# Designing a nanobody against a low-complexity protein from Nostoc

The target is a low-complexity protein from an unclassified Nostoc, possibly a single domain of it: MEITTEQLLTKYVAGERNFAGIDLKRATDTAGIELLKGANLRGINLRGANLHSADLKGVDLSRAELTGANLCSADLRGANLSEAILVGANLRSASLGSANLTCACLESANLIPI

The starting nanobody, numbered sequentially along its chain: QVQLQESGGGLVQAGGSLRLSCAASGSISEPVILTWYRQAPGKQREWVATMHPGGRLNYASSVEGRFTLSRDNAKNTVYLQMNSLKPEDTAVYYCNLFQDDEGYWGQGTQVTVSS

Predicted structure:
Amino acid sequence: MEITTEQLLTKYVAGERNFAGIDLKRATDTAGIELLKGANLRGINLRGANLHSADLKGVDLSRAELTGANLCSADLRGANLSEAILVGANLRSASLGSANLTCACLESANLIPI
Amino acid sequence: QVQLQESGGGLVQAGGSLRLSCAASGSISEPVILTWYRQAPGKQREWVATMHPGGRLNYASSVEGRFTLSRDNAKNTVYLQMNSLKPEDTAVYYCNLFQDDEGYWGQGTQVTVSS
Repeated sequence: MEITTEQLLTKYVAGERNFAGIDLKRATDTAGIELLKGANLRGINLRGANLHSADLKGVDLSRAELTGANLCSADLRGANLSEAILVGANLRSASLGSANLTCACLESANLIPI
Repeated sequence: QVQLQESGGGLVQAGGSLRLSCAASGSISEPVILTWYRQAPGKQREWVATMHPGGRLNYASSVEGRFTLSRDNAKNTVYLQMNSLKPEDTAVYYCNLFQDDEGYWGQGTQVTVSS
């Protein structure tokens, strides 16, 4: 299911945590790009989600379920991924500068090249 | 259904101030995203400022330090306080409200800053 950044953020704040398999529509304007920057998405379930090229700078994805997620070319600079489950996630070409990966599970994740 | 009405625009000299209002005619439901945009003649619409769900504020770099968002829940109204106005701030200003998977737009208010 394709959803926008506005839908993701408002549904999360309303208490929804299950976003498995979504296709996140990439924001093309500055307001949409800036909307998730620094956002609290702690504990979100994004298992198998398509996050290709998403702008996730500074986002709190601590304890997120990201098993099998597509994060190819995503911008995760400064993101908090502590304790996230990234088993089998595609992080090819993702930007991870200053990201917090403390206790993240990266078994079988694709990190080539970052 | 929500209808939005912007007001508070006008003609002001450079260095002056205006406060824009965006009044909602229906209930504002949480969670909500409240955004101001502006559009000058012949230009693309430009993002100005956003109030995130929960009240976090974010500003375009061109206005940060000069513009301030605020909200009066009792009046269902969002404000944009614009200080130290410059001629390049001249535009029609629009408010946008996103709630319940729907986006709502006002019709805009003209701001003209003379040098």

All structures and binding outcomes here are computed predictions, not laboratory measurements.

## The CDR loops and the target's helices

The starting nanobody is the first incumbent, the design to beat. What does Thr50Asp/Asp101Asn do to it?

Predicted affinity decreases sharply, and the mutant cannot be placed reliably on the target. In the incumbent, Asp101 of CDR3 forms a salt bridge with target Lys11, and Thr50 of CDR2 grazes target Leu35. Asparagine removes the charge that the bridge needs, while Asp50 brings a charge near a hydrophobic side chain. Either could be costly.

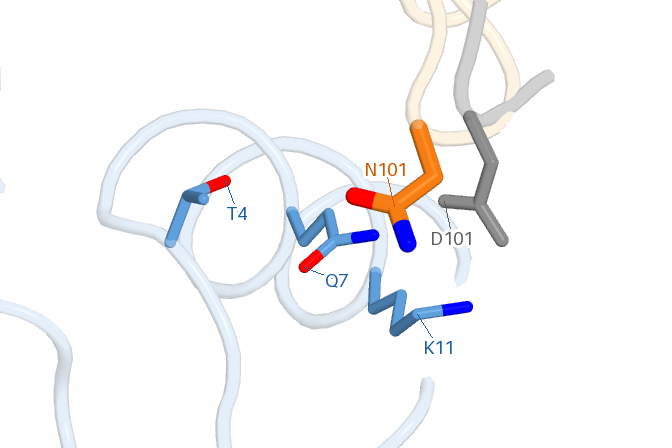
Asp101Asn is overlaid on the incumbent's pose, with the old side chain gray, the new one orange, and target Thr4, Gln7 and Lys11 blue. Only one of the repeated predictions is pictured each time, with dashes for its possible hydrogen bonds; only those that persist from model to model count as bonds in the text.

How does Ile33Tyr/Arg56Ala compare with the incumbent?

The modelled interaction gets much weaker, leaving no trustworthy complex. The incumbent's Ile33, in CDR1, rests against target Glu6, Thr10 and Leu35, and its Arg56, in CDR2, hydrogen-bonds to the backbone of target Lys37. Tyrosine may be too bulky to fit among those helical residues, and alanine's side chain cannot donate a hydrogen bond.

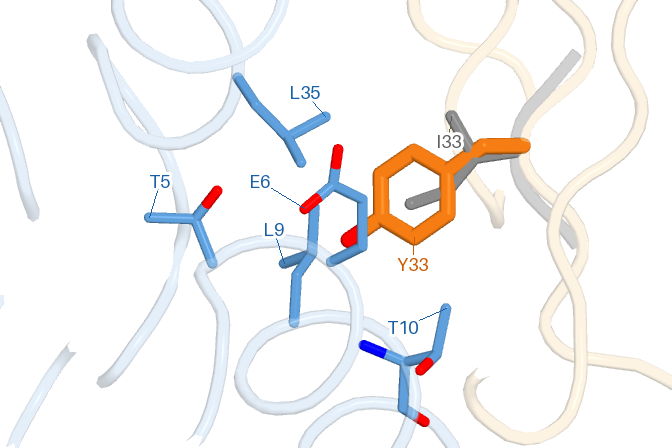
Ile33Tyr is overlaid on the incumbent's pose beside target Glu6, Thr10 and Leu35.

What happens with Ile33Met/Asn58Lys?

Predicted binding is greatly reduced, and the mutant's position is uncertain. Methionine is hydrophobic but longer and more flexible than isoleucine, so it may fit less well against target Thr10 and Leu35. The binder's Asn58, in CDR2, only brushes target Glu34, and any attraction between that glutamate and the new lysine is evidently insufficient.

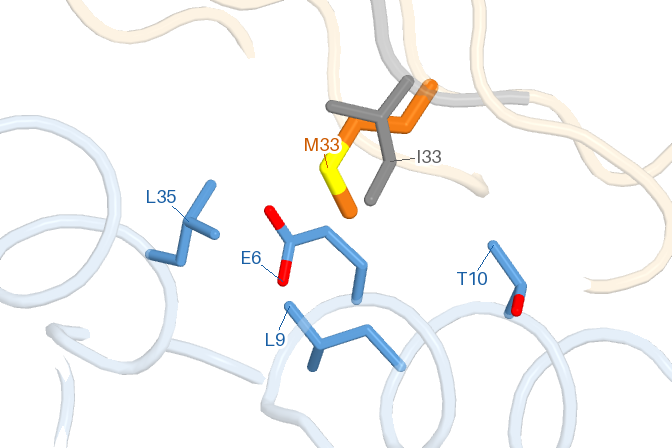
Ile33Met appears with target Glu6, Leu9, Thr10 and Leu35.

What follows from Arg56Pro/Asn58Gln/Asp101Ser?

These mutations are expected to reduce affinity severely, and no dependable binding arrangement emerges. Proline cannot reproduce arginine's hydrogen bond to target Lys37, nor can serine form a salt bridge with target Lys11. Those losses seem likelier causes than the longer amide at binder position 58.

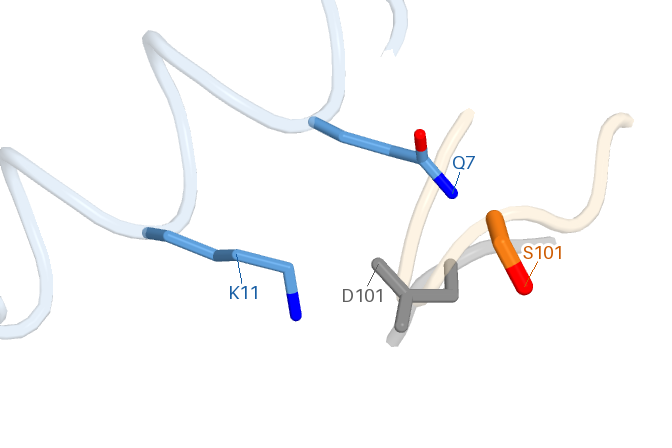
Asp101Ser is superimposed on the incumbent's pose near target Gln7 and Lys11.

## CDR2 and the target's Glu34 to Gly38 stretch

How does the nanobody respond to Thr50Val/Arg56Glu/Asn58Tyr, all in CDR2?

Predicted binding is weaker. The binder's Val50 sits more fully against target Leu35 than threonine does, but Glu56 finds no lasting partner, and Tyr58 only skims target Glu34's neighbour along this stretch, Gly38. Glutamate cannot donate a hydrogen bond to a backbone carbonyl, and losing the bond to target Lys37 plausibly outweighs the added packing.

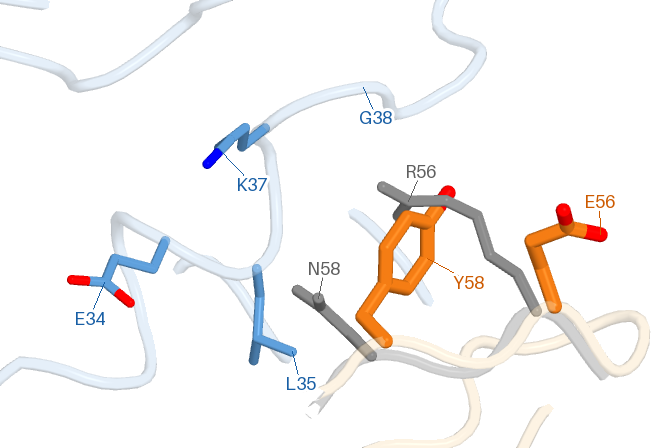
Asn58Tyr and Arg56Glu appear with target Glu34, Leu35, Lys37 and Gly38.

## Side chains facing the target's Glu6 to Ala14 helix and Leu35

What is the effect of Asn58His/Phe98Lys?

Predicted affinity falls steeply, with no reliable model of the complex. The incumbent's Phe98, in CDR3, lies across target Glu6, Gln7 and Thr10. A flexible, charged lysine probably covers that surface poorly, even with a glutamate nearby. The histidine alters only a light contact with target Glu34, though it may contribute.

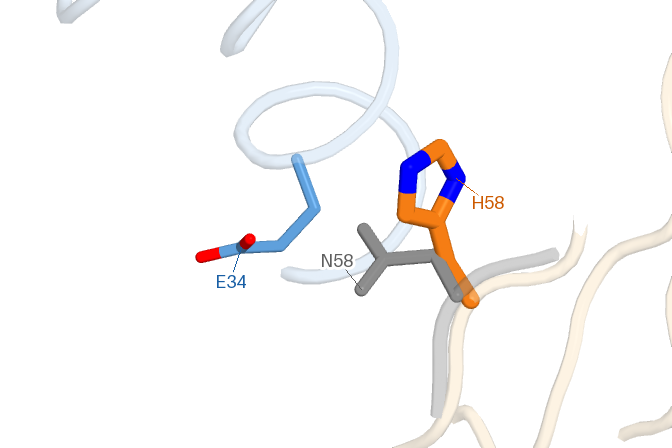
Asn58His is overlaid on the incumbent's pose next to target Glu34.

How does Pro31Phe/Phe98Ser/Asp101Ile fare?

Predicted binding is far weaker, and the new contacts cannot be established. Serine removes the ring that covers target Gln7 and Thr10, and isoleucine cannot pair with target Lys11. The binder's Pro31, in CDR1, nestles against target Thr10, Val13 and Ala14, but the other mutations obscure whether phenylalanine suits that patch.

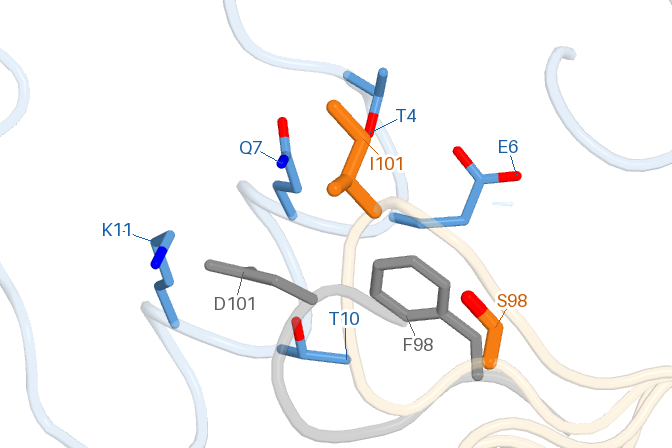
Phe98Ser and Asp101Ile are laid onto the incumbent's pose with target Glu6, Gln7, Thr10 and Lys11.

What does Val32Ile/His52Phe/Gly54Asp change?

The modelled interaction gets weaker. In CDR2, the incumbent's His52 both leans on target Leu35 and hydrogen-bonds to its backbone. Phe52 contacts target Leu9 and Leu35 but cannot make that bond. Meanwhile, binder Ile33 loses its packing with target Leu35, and binder Pro53 with target Leu9, suggesting that the larger ring displaces its neighbours. The new Asp54 just reaches target Asn40, and binder position 32 has no persistent contact either way.

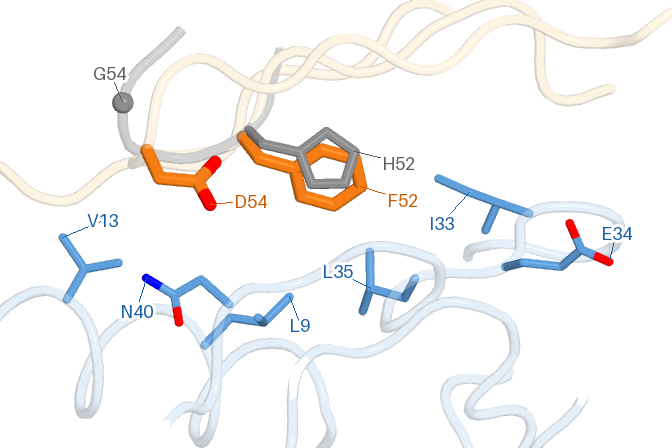
His52Phe and Gly54Asp appear with target Leu9, Val13, Leu35 and Asn40.

Where does Thr50Val/Phe98Leu leave the design?

Predicted affinity decreases greatly, and no convincing complex forms. Val50 packs against target Leu35 in an earlier mutant that suffers less, so suspicion falls on Leu98, although neither mutation is tested alone. Covering target Glu6, Gln7 and Thr10 may take a broad, flat ring as well as hydrophobicity.

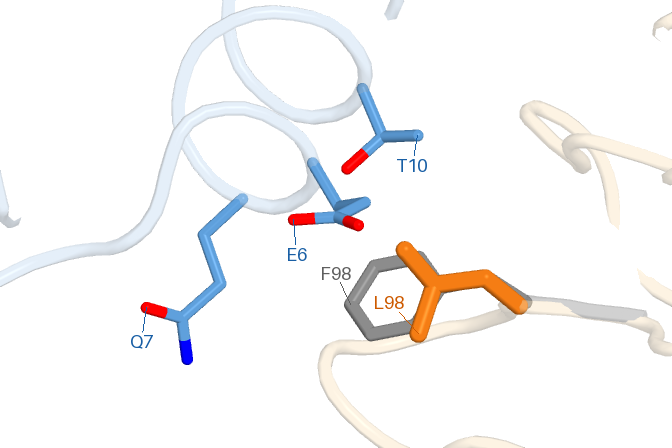
Phe98Leu is superimposed on the incumbent's pose beside target Glu6, Gln7 and Thr10.

What about Pro53Ser/Arg56Thr/Phe98Tyr?

This combination is expected to reduce affinity substantially, and its placement is unresolved. Serine removes the rigid CDR2 proline that meets target Leu9 and Val13, and threonine is probably too short to reach the backbone of target Lys37. Tyrosine keeps the ring at binder position 98, so whether its hydroxyl does harm remains open.

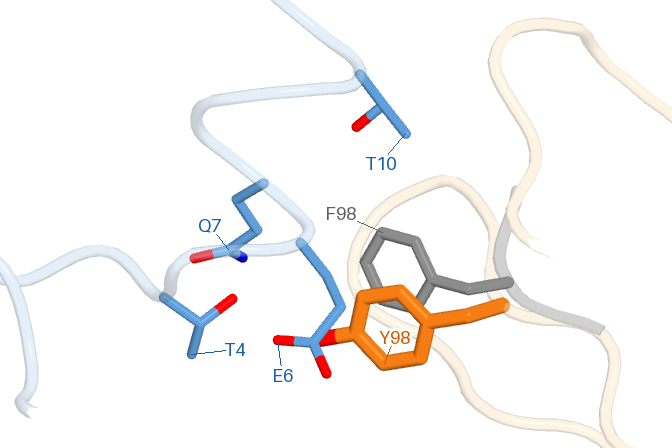
Phe98Tyr is overlaid on the incumbent's pose with target Thr4, Glu6, Gln7 and Thr10.

What results from Ile33Thr/His52Tyr/Asn58Pro?

Predicted binding is much reduced, with no clear docking position. Threonine offers less hydrophobic surface to target Thr10 and Leu35. Tyrosine may crowd the site where histidine bonds to the backbone of target Leu35, and proline may distort the binder's strand near target Glu34.

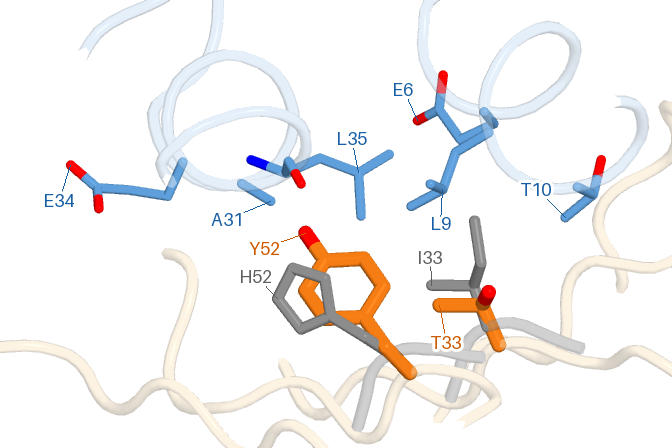
His52Tyr and Ile33Thr are laid onto the incumbent's pose near target Glu6, Leu9, Thr10 and Leu35.

How does His52Val/Arg56His perform?

The modelled interaction becomes far weaker, and its geometry is uncertain. Valine cannot make the side-chain hydrogen bond to the backbone of target Leu35, and histidine has less reach than arginine toward target Lys37. CDR2 may thus lose its hold on this stretch of backbone altogether.

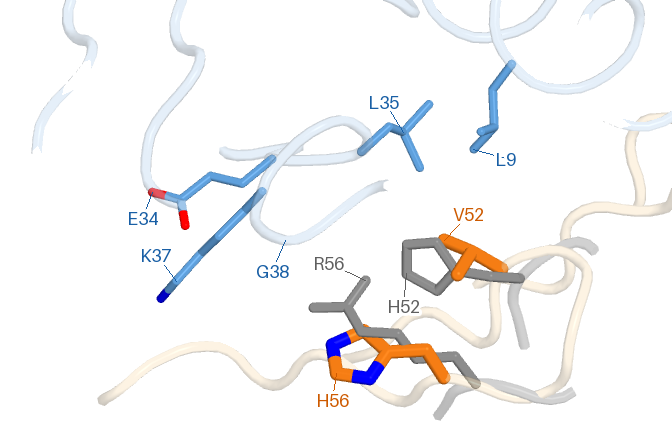
His52Val and Arg56His appear with target Leu9, Leu35, Lys37 and Gly38.

What does Glu30Asp/Pro31Ile/Asn58Leu do?

Predicted affinity increases, and this mutant becomes the incumbent, carrying all three mutations forward. Like proline, binder Ile31 lies against target Thr10, Val13 and Ala14, and its larger side chain may fill this mostly nonpolar patch better. Binder Leu58 lightly touches target Leu35 as well as Glu34, while position 30 in CDR1 still has no stable contact. Better hydrophobic packing is a reasonable inference, but no single mutation can be credited.

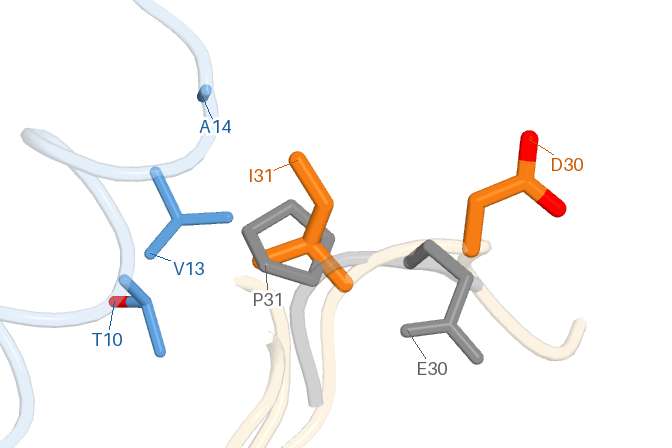
Pro31Ile and Glu30Asp appear with target Thr10, Val13 and Ala14.

## The target's Leu35 to Ala39 segment and Lys11

How does Arg56Pro/Asp101His affect this incumbent?

Predicted binding weakens drastically, and the mutant has no credible placement. The incumbent's Arg56 now rests on target Gly38 besides bonding to the backbone of Lys37, and proline lacks both the reach and the donor groups. Histidine, mostly neutral, is unlikely to replace aspartate opposite target Lys11.

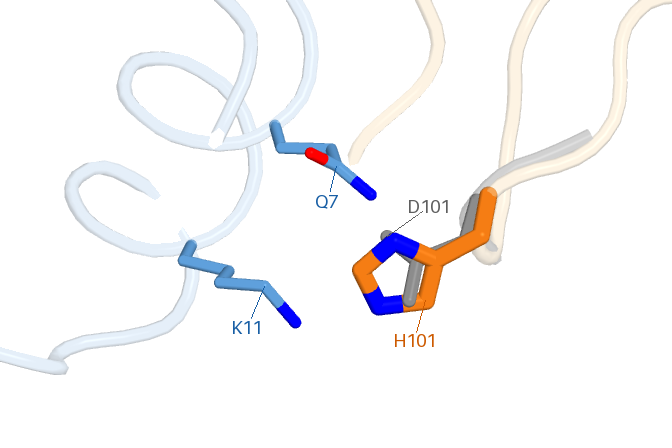
Asp101His is overlaid on the incumbent's pose beside target Gln7 and Lys11.

What comes of Val32Phe/His52Ala?

Predicted binding is improved, and both mutations pass into the new incumbent. Binder His52 contacts target Leu9, Leu35 and Ala39 and bonds to the Leu35 backbone, whereas Ala52 merely grazes Leu35. However, binder Arg56 picks up a hydrogen bond to that backbone and lies against target Ala39 instead of Gly38. Binder Pro53 loses its packing with target Leu9.

Alanine may give the arginine room to take over histidine's role, an option that His52Val/Arg56His lacks. Binder Phe32, like the valine it replaces, makes no consistent target contact, but it could help indirectly by shaping CDR1.

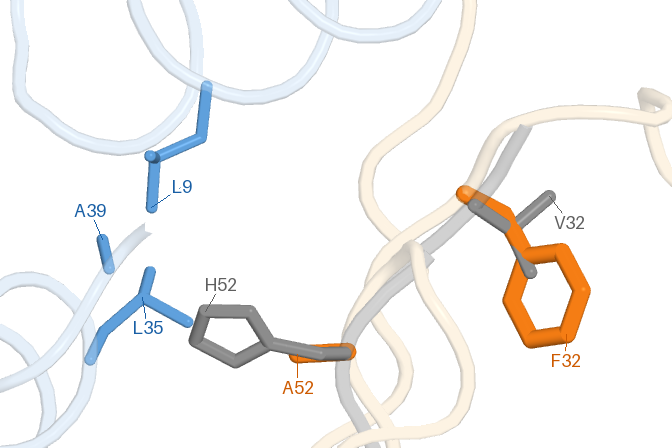
His52Ala and Val32Phe appear with target Leu9, Leu35 and Ala39.

## The CDR2 and CDR3 flanks of the interface

What happens when Phe32Ile/Leu58Gln/Phe98Lys is added?

Predicted affinity drops sharply, and the complex is poorly defined. The incumbent's Leu58 now packs against target Leu35, a nonpolar partner that glutamine probably suits less well. Lysine again removes the ring lying over target Glu6, Gln7 and Thr10. The contacts reveal nothing about the role of binder position 32.

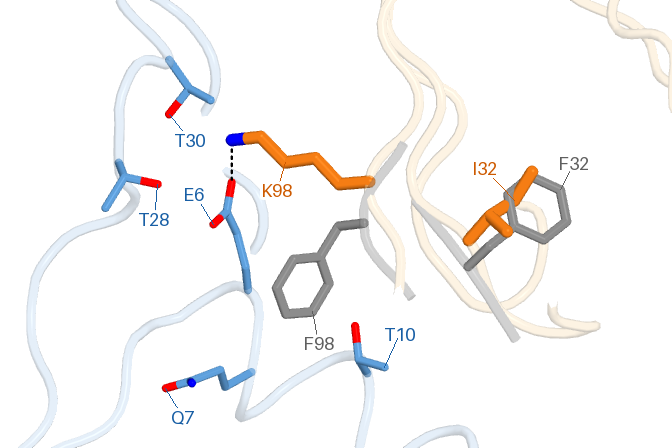
Phe98Lys and Phe32Ile appear with target Glu6, Gln7, Thr10, Thr28 and Thr30.

How does Arg56Leu/Asp101Tyr compare?

The pair is expected to reduce affinity greatly, and no reliable structure results. Leucine might still touch target Ala39, but it cannot make arginine's hydrogen bonds to the backbone of target Leu35 and Lys37. Tyrosine gives up the salt bridge with target Lys11. Extra hydrophobic surface appears not to compensate.

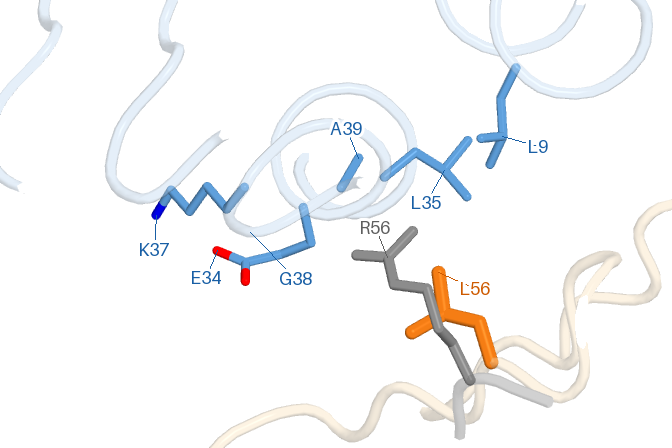
Arg56Leu appears with target Leu35, Lys37, Gly38 and Ala39.

What is the outcome of Leu58Asp/Phe98Val?

The modelled interaction gets much weaker, with no settled orientation. Aspartate puts a negative charge beside the target's hydrophobic Leu35 and acidic Glu34. Valine is probably too small to span target Glu6, Gln7 and Thr10, so packing may suffer on both flanks.

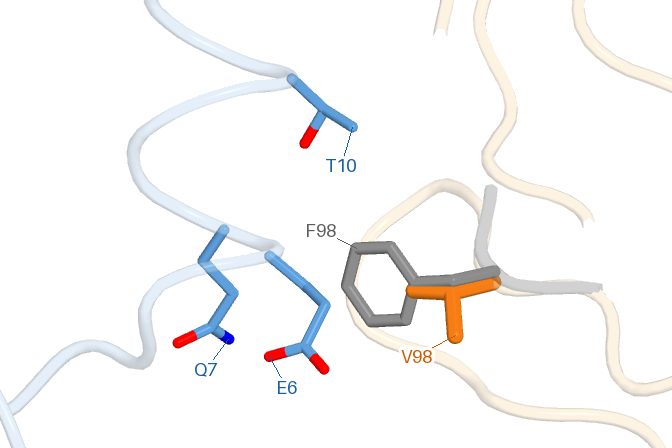
Phe98Val is superimposed on the incumbent's pose near target Glu6, Gln7 and Thr10.

How does Ile33Arg/Arg56Phe/Leu58Ile turn out?

Predicted binding is severely reduced, and the mutant's contacts are uncertain. Arg33 brings a long, charged side chain to the site where isoleucine meets target Glu6, Thr10 and Leu35. Phe56 cannot hydrogen-bond to the backbone of target Leu35 or Lys37. Ile58 is the mildest change chemically, but its effect cannot be separated from the others.

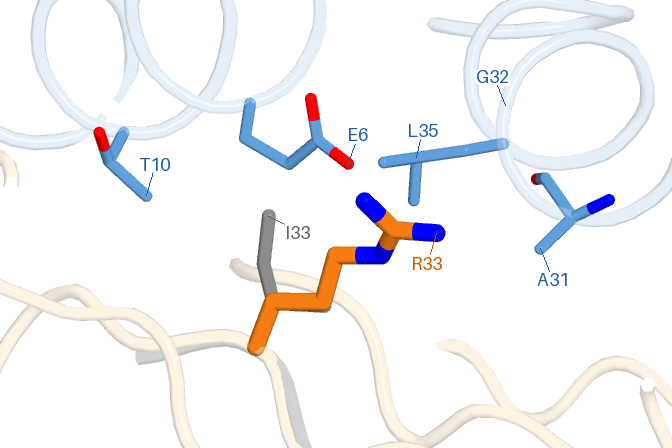
Ile33Arg is overlaid on the incumbent's pose with target Glu6, Thr10, Ala31 and Leu35.

## The whole interface

The best design overall carries Glu30Asp/Pro31Ile/Val32Phe/His52Ala/Asn58Leu, and its predicted binding is far stronger than that of the starting nanobody, with a confidently modelled interface.

Its sequence: QVQLQESGGGLVQAGGSLRLSCAASGSISDIFILTWYRQAPGKQREWVATMAPGGRLLYASSVEGRFTLSRDNAKNTVYLQMNSLKPEDTAVYYCNLFQDDEGYWGQGTQVTVSS

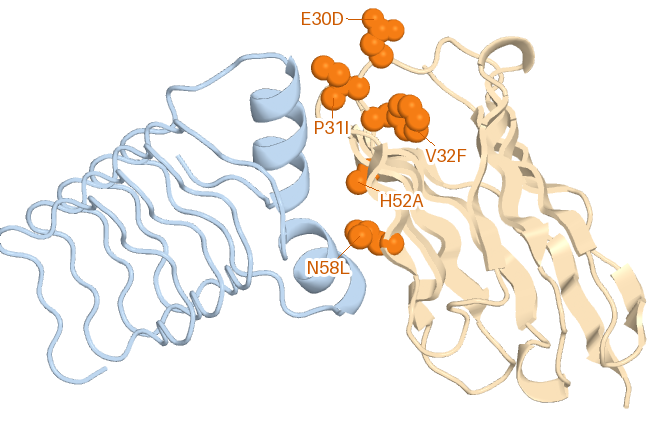
The final complex shows the target in pale blue and the binder in pale orange, with side chains that differ from the start as orange spheres.

Along the target's Glu6 to Ala14 helix, the predictions favor well-fitting nonpolar side chains. The binder's Ile31 covers target Thr10, Val13 and Ala14, its Pro53 meets Val13, and its Phe98 lays a ring across Glu6, Gln7 and Thr10. Its branched Ile33 links this helix to target Leu35, while its acidic Asp101 pairs with target Lys11.

Along the target's Thr30 to Ala39 stretch, they favor a long hydrogen-bond donor, Arg56, reaching the backbone of target Leu35 and Lys37, together with a small Ala52 nearby and a hydrophobic Leu58 against Leu35. The binder's framework also contributes, with Tyr37 on target Ala31 and Trp47 on target Thr30, Ala31 and Glu34.

The predictions disfavor every mutant that replaces the binder's Ile33, Arg56, Phe98 or Asp101, as well as those with a larger ring at position 52 or a charge at position 50 or 58. Because each mutant combines several mutations, these preferences are inferred from patterns. Taken together, they favor keeping those four anchors and adjusting the size and hydrophobicity of the side chains around them.